# Fitting a minibinder to a bacterial PhoU domain

How do you cover a greasy surface that is studded with charges? On this bacterial PhoU domain-containing protein, leucines and valines lie beside acidic and basic side chains, so a binder has to bury hydrocarbon without stranding polar groups. We start from a 71-residue minibinder that meets the site mainly through its first and third helices. All structures and binding effects here are computed, not measured.

Target: MTQITVNQKSFKSETTEFAKEATLNEVLDLILDEVGENEIITNIQINGQDIAIDEEEKYLAGQFQDYDKIDFTLQSSLELAYEALESCNSYIDVVIEKIQLMSDLYQSNKAGEANEIFGEVIEIMDLFVQLISKITKTIRTHLGEAFQKSNTIQKLEIHLLSVLKALVPAKEKDDIIMLCDLLEYELVDNLTQWKIKAIPELKNQKQA

Starting binder: MSKKKEMSYVKKMMYNVLKKLYGGDEEEEEERRKEFLEALKKDNISDEDFQELILFLKREIIQYLKPESRK

Here is the predicted structure of the unmutated complex.
């Protein structure tokens, strides 16, 4: 008999019944329908073991009764958004440090290593722009009309787009001087302004 | 932690949070993309549609800049 808990507590639905052949995903969907749209799953534990996010689909496709114990960790999407926003300060510090490393490697004629770091910076920026957008949307959705638009954030979004546009010809022409200037000064300034101004601004909306 | 492992950790943390915030609803994401494309045809773009446009453009450029963009 499979034990199902939510946040390490017995799931106490008066109306939720699970078919014997239900997949774990179907069980999760029924639980999420019961608890409301603002709750999201942040962890799945099966038989006492946390499941890696890239393995969750495999387990969700299986029948839930194949497991002895299942715990779902649910969290408010707003709480997760503010936690993620706080963590962005550390992510920005890492990116800025990597940009400096990349520039030092270019100046030392280690272009292969520098290009590898450039690729890593681009991959992180892809995640960063998506994460910031989703965090902002989550906060805006919860605050509705109370959400205060930010001229600072808008300027930073447009500036980042202009930096990314300029990186294309710099990279295509292998213009290392321009590439480093764009990253060390323009991108770093953009990220620093996120850390100093934009992130605190978003955090302050939490109480509006 | 080494600089390389630190970057990998940051990428994993950001990816995990992003995935959780989306909730894995791929149909909802596809619907928003269609709404965004329809908004581009109008003369008047809302603030939300403008932010989606900026994000879309940034991600298109980023995909081009990625090491594997020319597979």
């Amino acid at each position: 008999m499979t034990q199902i808990t939510v946040n390490q507590k017995s799931f106490k639905s008066e109306t939720t019944e699970f078919a014997k052949e239900a997949t774990l995903n179907e069980v999760l969907d029924l639980i999420l329908d019961e608890v409301g749209e603002n709750e999201i799953i942040t962890n799945i534990q099966i038989n006492g073991q946390d499941i890696a996010i890239d393995e969750e689909e495999k387990y969700l496709a299986g029948q839930f009764q194949d497991y002895d114990k299942i715990d779902f960790t649910l969290q408010s999407s707003l709480e997760l958004a503010y936690e993620a926003l706080e963590s962005c300060n550390s992510y920005i510090d890492v990116v800025i440090e990597k940009i400096q490393l990349m520039s030092d490697l270019y100046q030392s004629n280690k272009a292969g290593e520098a290009n590898e770091i450039f690729g890593e910076v681009i991959e992180i920026m892809d995640l960063f722009v998506q994460l910031i957008s989703k965090i902002t949307k989550t906060i805006r959705t919860h605050l509705g009309e109370a959400f205060q638009k930010s001229n600072t954030i808008q300027k930073l979004e447009i500036h980042l787009l202009s930096v990314l546009k300029a990186l294309v010809p710099a990279k295509e022409k292998d213009d290392i001087i321009m590439l480093c200037d764009l990253l060390e000064y323009e991108l770093v300034d953009n990220l620093t302004q996120w850390k100093i101004k934009a992130i605190p601004e978003l955090k302050n909306q939490k109480q509006a | 932690m080494s600089k390389k492992k630190e970057m990998s950790y940051v990428k994993k943390m950001m990816y995990n949070v992003l995935k959780k915030l989306y909730g894995g609803d791929e149909e909802e994401e596809e619907e928003r993309r269609k709404e965004f494309l329809e908004a581009l045809k109008k003369d008047n773009i809302s603030d939300e549609d403008f932010q989606e446009l900026i994000l879309f453009l940034k991600r298109e450029i980023i995909q081009y800049l990625k090491p594997e963009s020319r597979k």

Substitutions are always in the binder, and each round is compared with the best design so far.

## Round 1: Lys58→Gln

The Lys58→Gln mutant should bind more tightly than the starting design. In helix 3, lysine forms a salt bridge with the target's Glu157 while lying against Leu160, Leu161 and Leu164. Glutamine keeps the last two leucines and hydrogen-bonds to the Glu157 backbone. A neutral amide may be easier to bury here than a charge. Gln58 carries forward.

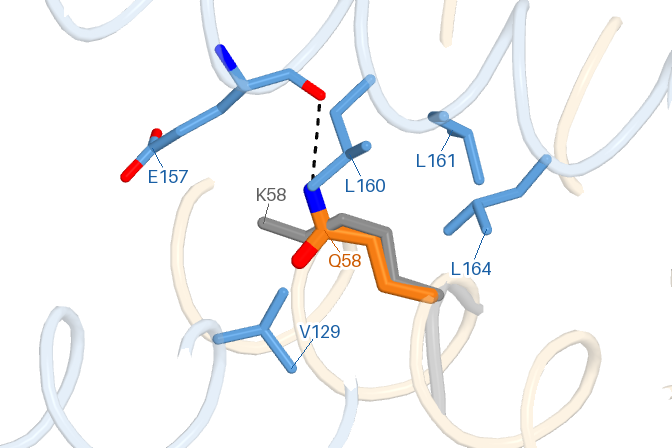
Lys58→Gln near the target's Glu157, Leu161 and Leu164, with the old side chain gray, the new one orange and target residues blue. Dashes in these pictures mark polar contacts in a single prediction; the text goes by what most predictions agree on, which may be fewer bonds.

## Round 2: Ile54→Val + Leu55→His + Gln63→Glu

Consider these three substitutions in helix 3. Predicted affinity is essentially unchanged. Val54 still touches the target's Glu157 and adds Leu161. His55 gives up Val129 but hydrogen-bonds to Ser133 and Glu157, while Glu63 loses glutamine's hydrogen bond to Asp126. Gains and losses may cancel, and none of the three is kept.

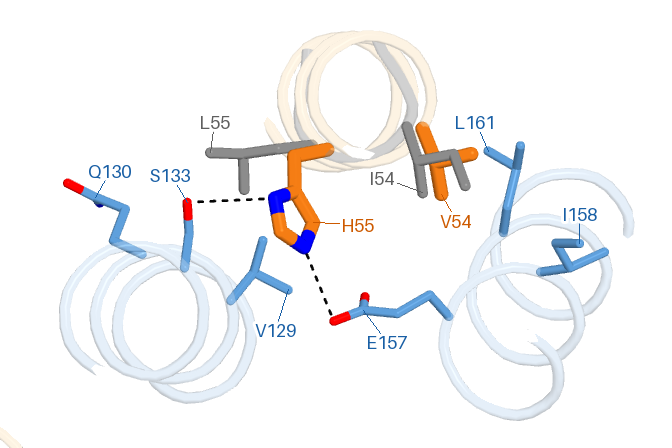
Ile54→Val and Leu55→His near the target's Val129, Ser133, Glu157 and Leu161.

## Round 3: Arg59→Ser + Ile62→Met

It seems from the modelling that this variant binds about as strongly as the best design so far. Ser59 forfeits arginine's salt bridge to the target's Asp126 and its contact with Gln130. Met62 reaches beyond Asp126 and Leu164 to Ile122, Met125 and Val129, which perhaps makes up the difference. The pair is set aside.

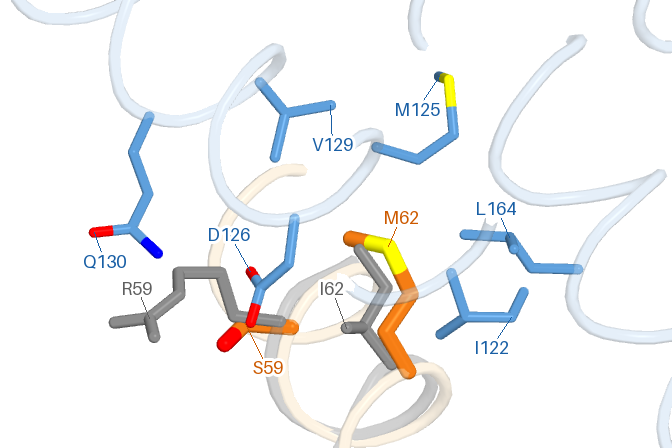
Arg59→Ser and Ile62→Met near the target's Ile122, Met125, Asp126 and Gln130.

## Round 4: Gln58→Leu + Ile62→Leu

Under this pair, computed binding stays about level. Leu62 reaches the same hydrophobic patch that methionine does. Leu58 adds the target's Val129 and Leu160 but cannot hydrogen-bond to the Glu157 backbone, which may offset the extra packing. The design stays as it is.

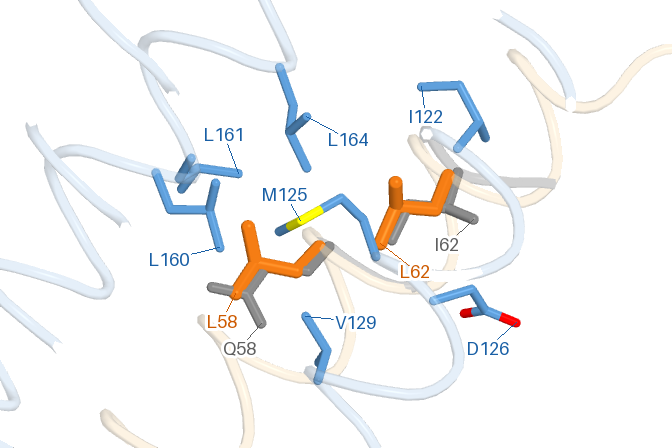
Gln58→Leu and Ile62→Leu among the target's Ile122, Met125, Val129 and Leu164.

## Round 5: Leu57→Lys + Ile62→Leu

What this pair does, basically, is boost predicted binding. Lys57 rests on the target's Leu161, as leucine did, and Leu62 again adds Ile122, Met125 and Val129, now with Gln58 intact. Fuller packing at 62 is a plausible cause, though neither substitution is tested alone. Both are kept.

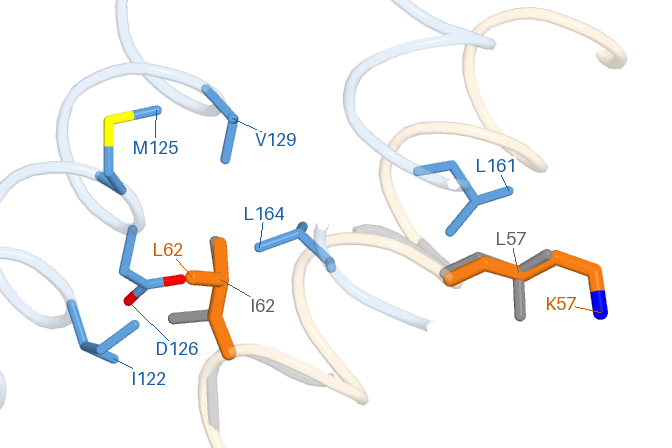
Leu57→Lys and Ile62→Leu near the target's Ile122, Met125, Val129 and Leu161.

## Round 6: Lys4→Tyr

The Lys4→Tyr mutant should bind much as the best design so far does. In the binder's N-terminal loop, a salt bridge to the target's Glu116 gives way to packing against Ile53 and Asp54, and neighbouring loop residues lose their contacts with Lys98. It looks like an even trade, so lysine stays for now.

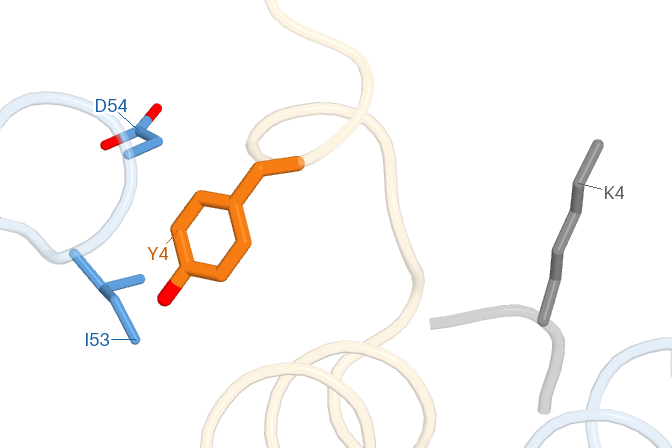
Lys4→Tyr beside the target's Ile53 and Asp54, with the old binder laid onto the new pose.

## Round 7: Arg59→Lys + Leu65→Glu

Consider this pair in helix 3. Predicted affinity falls sharply, and no reliable bound arrangement emerges. Beforehand, Arg59 pairs with the target's Asp126, and Leu65 nestles against Ile122, Leu167, Val168 and Lys171. Since serine at 59 is tolerated in round 3, the likelier culprit is a carboxylate pushed into Leu65's largely nonpolar patch. Both are discarded.

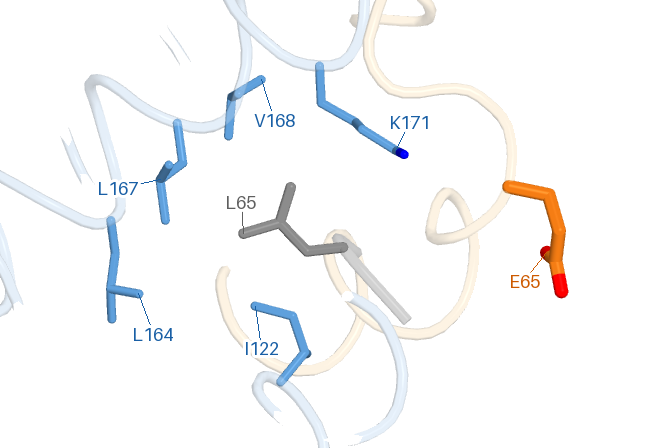
Leu65→Glu near the target's Ile122, Leu167 and Val168, with the variant laid onto the earlier pose.

## Round 8: Lys11→Arg + Glu48→Ile

It seems that this variant's predicted binding is no stronger or weaker. In helix 1, Arg11 preserves lysine's salt bridge to the target's Glu123 and its packing on Ile124 and Leu127. Ile48 loses the salt bridge to Arg140, so that bridge appears dispensable here. Neither is adopted.

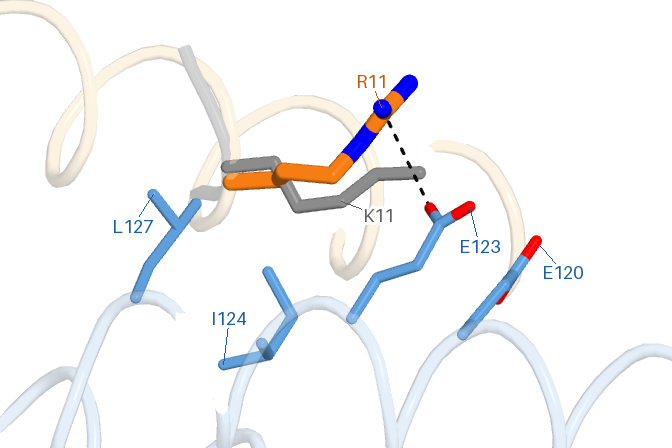
Lys11→Arg beside the target's Glu123, Ile124 and Leu127.

## Round 9: Lys4→Tyr + Leu18→Val + Leu55→Tyr

Under these three, modelled binding is better. Tyr4 again moves to the target's Ile53 and Asp54, and Val18 keeps leucine's contacts with Gln130, Leu131 and Lys134. Tyr55 extends from Val129 across Gln130 and Ser133. Nearby, the binder's Val17 gains the target's Ala84 and Leu131. Tyr4 alone made no difference, which points toward the other two or the combination. All three carry forward.

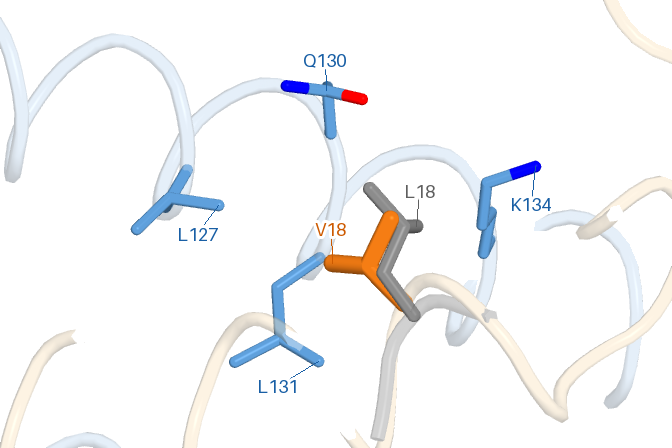
Leu18→Val near the target's Gln130, Leu131 and Lys134.

## Round 10: Val17→Ser + Glu29→Gln

What this pair does is reduce predicted binding. Val17 sits against the target's Leu80, Ala84 and Leu131, whereas the small, polar serine retains only Leu131. In helix 2, Gln29 trades a salt bridge with Lys134 for a hydrogen bond to Gln130. The binder's Glu28 picks up that bridge, so I suspect the lost packing matters more. Both are rejected.

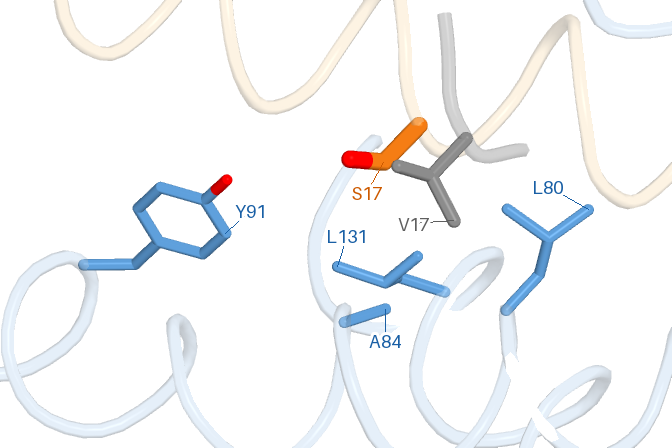
Val17→Ser among the target's Leu80, Ala84 and Leu131.

## Round 11: Asn16→Val + Gln58→Tyr

This double mutant should bind less tightly than the best design so far. Val16 loses asparagine's contact with the target's Ile53. Tyr58 keeps the hydrogen bond to the Glu157 backbone and even adds Leu160, but helix 1 loses contacts with Ala84 and Glu56. The bulky ring may shift the binder, though the blame cannot be assigned. Neither is kept.

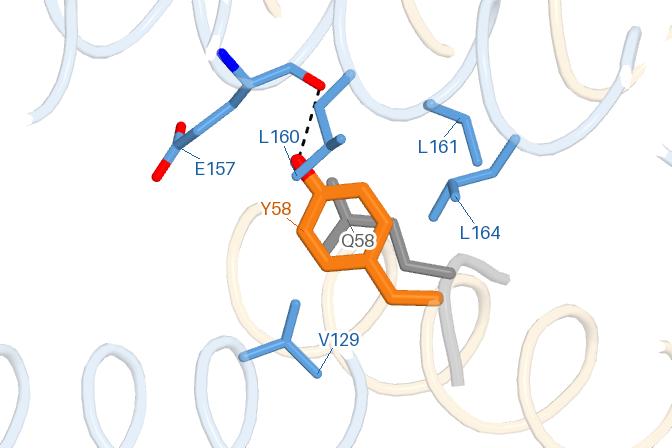
Gln58→Tyr near the target's Val129, Glu157, Leu160 and Leu164.

## Round 12: Met14→Glu + Tyr15→Leu

Consider these neighbours in helix 1. Computed affinity is lowered. Met14 fills a hydrophobic cluster formed by the target's Tyr91, Ile124, Leu127, Phe128 and Leu131, of which glutamate touches only Tyr91 and Leu127. Leu15 also loses tyrosine's contact with Leu127. Poorer packing and a charge among nonpolar groups probably both hurt. The pair is dropped.

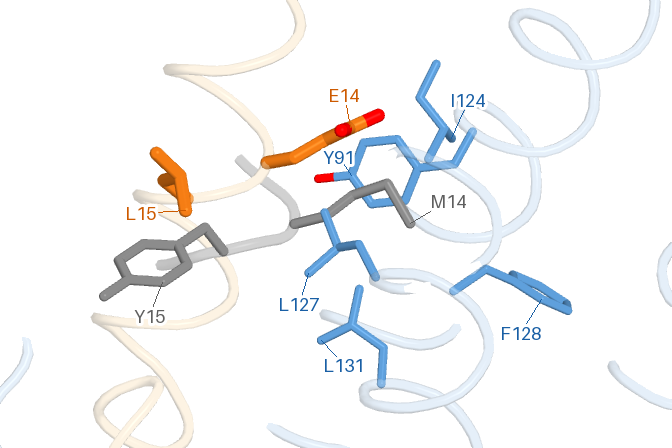
Met14→Glu and Tyr15→Leu beside the target's Tyr91, Leu127, Phe128 and Leu131.

## Round 13: Lys20→Arg + Pro67→Ile

It seems from the prediction that this variant binds more strongly. Arg20 keeps lysine's salt bridge to the target's Glu56 and adds hydrogen bonds to the backbone of Ile41 and Thr42, a job that suits guanidinium's multiple donors. Ile67 loses proline's contact with Gly119, but removing proline may steady the end of helix 3, where Ser69 now meets the target's Phe118. Either could help, and both stay.

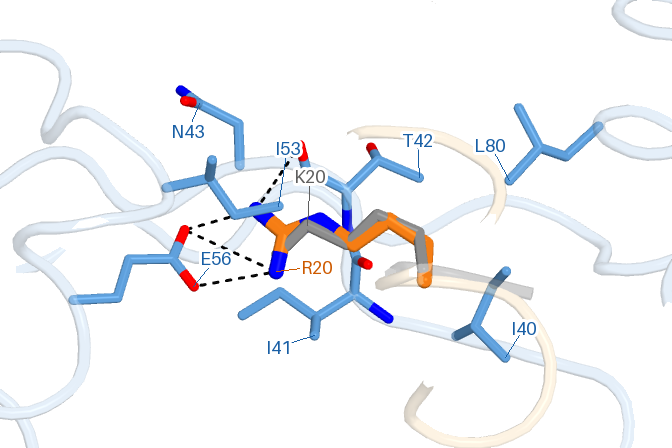
Lys20→Arg near the target's Ile41, Thr42 and Glu56.

## Round 14: Met13→Lys

Under Met13→Lys, expected binding is unaffected. Both side chains lean on the target's Tyr91, presumably because lysine's hydrocarbon stem can stand in for methionine while its charge stays in water. Met13 remains.

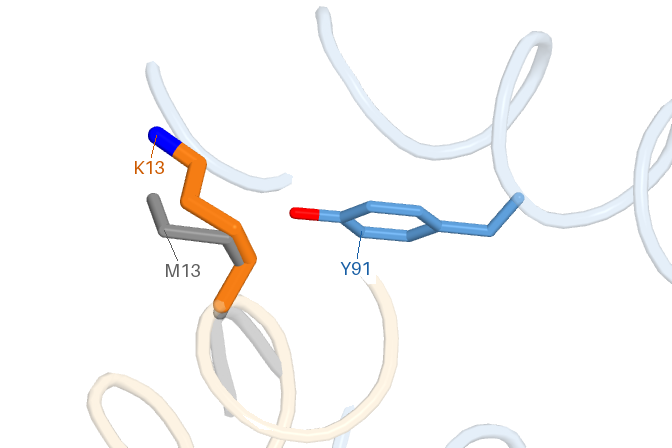
Met13→Lys against the target's Tyr91.

## Round 15: Asn16→His + Glu52→Arg + Ile54→Lys

What this trio does is cut predicted binding drastically, leaving no trustworthy model of the complex. Asn16 only grazes the target's Ile53, so the other two are more suspect. Arg52 would put a positive charge where glutamate pairs with the target's Lys137, and Lys54 would put one where isoleucine packs on Glu157, Ile158 and Leu161. All three are discarded.

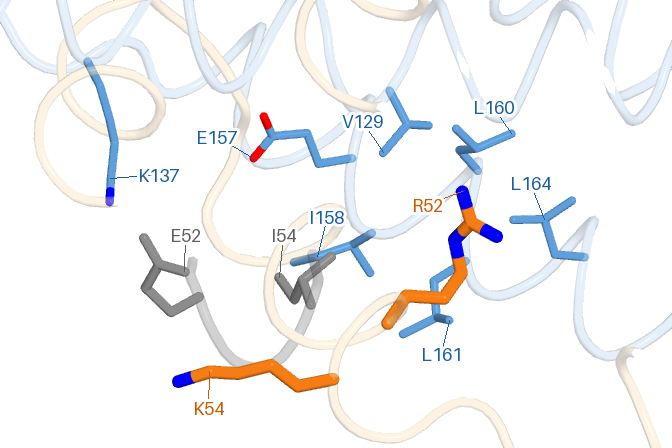
Glu52→Arg and Ile54→Lys near the target's Lys137, Ile158 and Leu161, with the variant laid onto the earlier pose.

## Round 16: Glu68→Met

The Glu68→Met mutant should bind more avidly than the best design so far. Near the end of helix 3, glutamate sits close to the like-charged Glu172 of the target. Methionine packs against Lys171 and Glu172 instead, probably relieving repulsion while adding contact. It is kept.

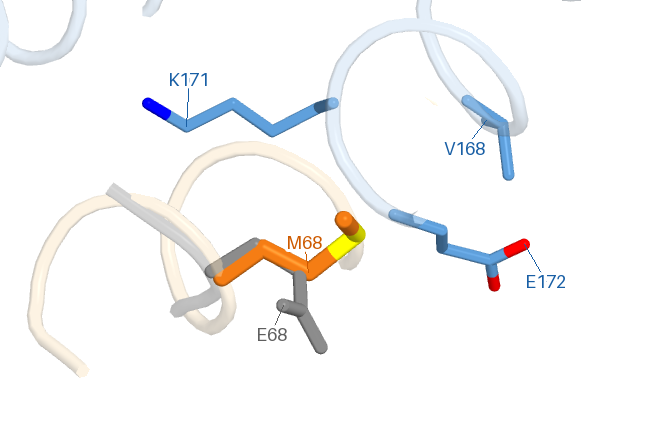
Glu68→Met beside the target's Lys171 and Glu172.

## Round 17: Tyr55→Asn

Consider Tyr55→Asn. Predicted affinity goes down. The ring covers the target's Val129, Gln130 and Ser133, whereas asparagine offers just a hydrogen bond to the Val129 backbone. That apparently does not repay the lost surface, so Tyr55 stays.

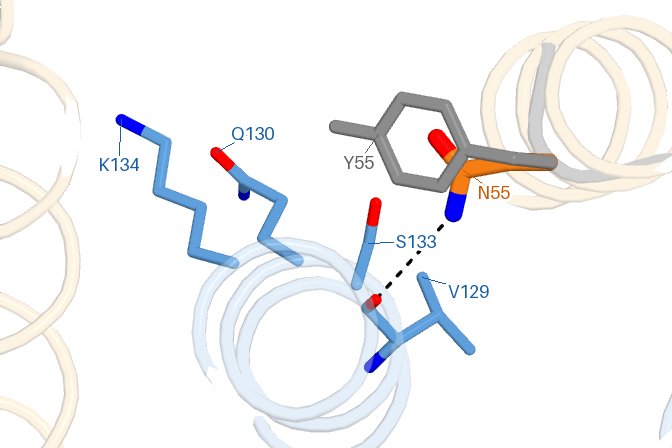
Tyr55→Asn near the target's Val129, Gln130 and Ser133.

## Round 18: Lys11→Gln + Glu48→Lys

It seems that this variant binds more weakly, going by the models. Gln11 still touches the target's Ile124 and Leu127 but loses the salt bridge to Glu123. Lys48 loses the bridge to Arg140 and could be repelled by it. Round 8 gives up that same bridge harmlessly, so the missing charge at 11 or the reversed charge at 48 is the likelier cost. Neither is kept.

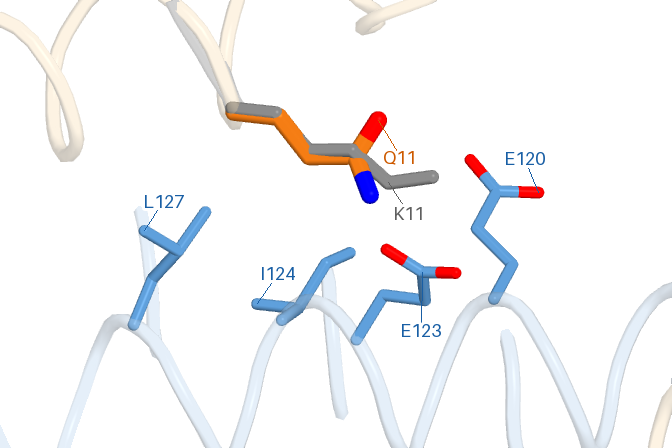
Lys11→Gln beside the target's Glu123, Ile124 and Leu127.

## What this target wants

The best design overall comes from round 16 and is predicted to bind far better than the start, with a confidently modelled interface. It carries Lys4→Tyr + Leu18→Val + Lys20→Arg + Leu55→Tyr + Leu57→Lys + Lys58→Gln + Ile62→Leu + Pro67→Ile + Glu68→Met.

Final binder: MSKYKEMSYVKKMMYNVVKRLYGGDEEEEEERRKEFLEALKKDNISDEDFQELIYFKQREILQYLKIMSRK

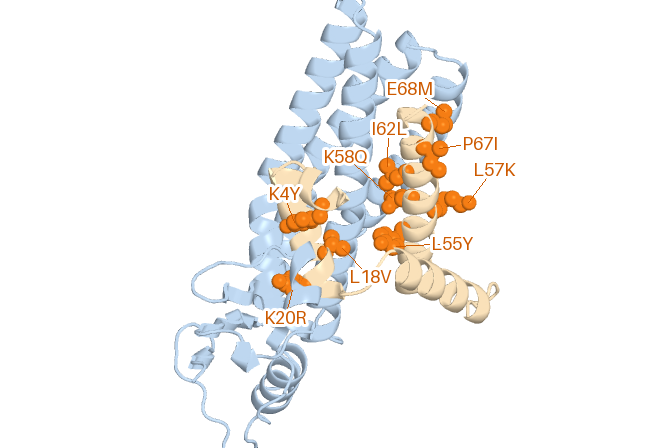
The final complex, with the target pale blue, the binder pale orange and side chains that differ from the start as orange spheres.

The predictions favor hydrophobic anchors on both binding helices, though much of the evidence comes from combined substitutions. Met14 and Val17 flank the target's Leu131, Ile54 covers Leu161, and Leu62 and Leu65 occupy the stretch from Ile122 to Val168. Position 55 does well with a broad ring over the target's Val129 and Ser133, and 58 with a neutral amide that reaches the Glu157 backbone.

Around the rim, the models favor matched charges: lysine or arginine at 11 for the target's Glu123, arginine at 20 for Glu56 and the nearby strand, and glutamate at 52 for Lys137. Position 68 prefers uncharged methionine to an acid facing the target's Glu172, while 13 and 57 tolerate lysine.

The things to avoid, by these predictions, are charges at the anchors 14, 54 and 65, small polar residues at 17 and 55, and positive side chains facing the target's Lys137 or Arg140.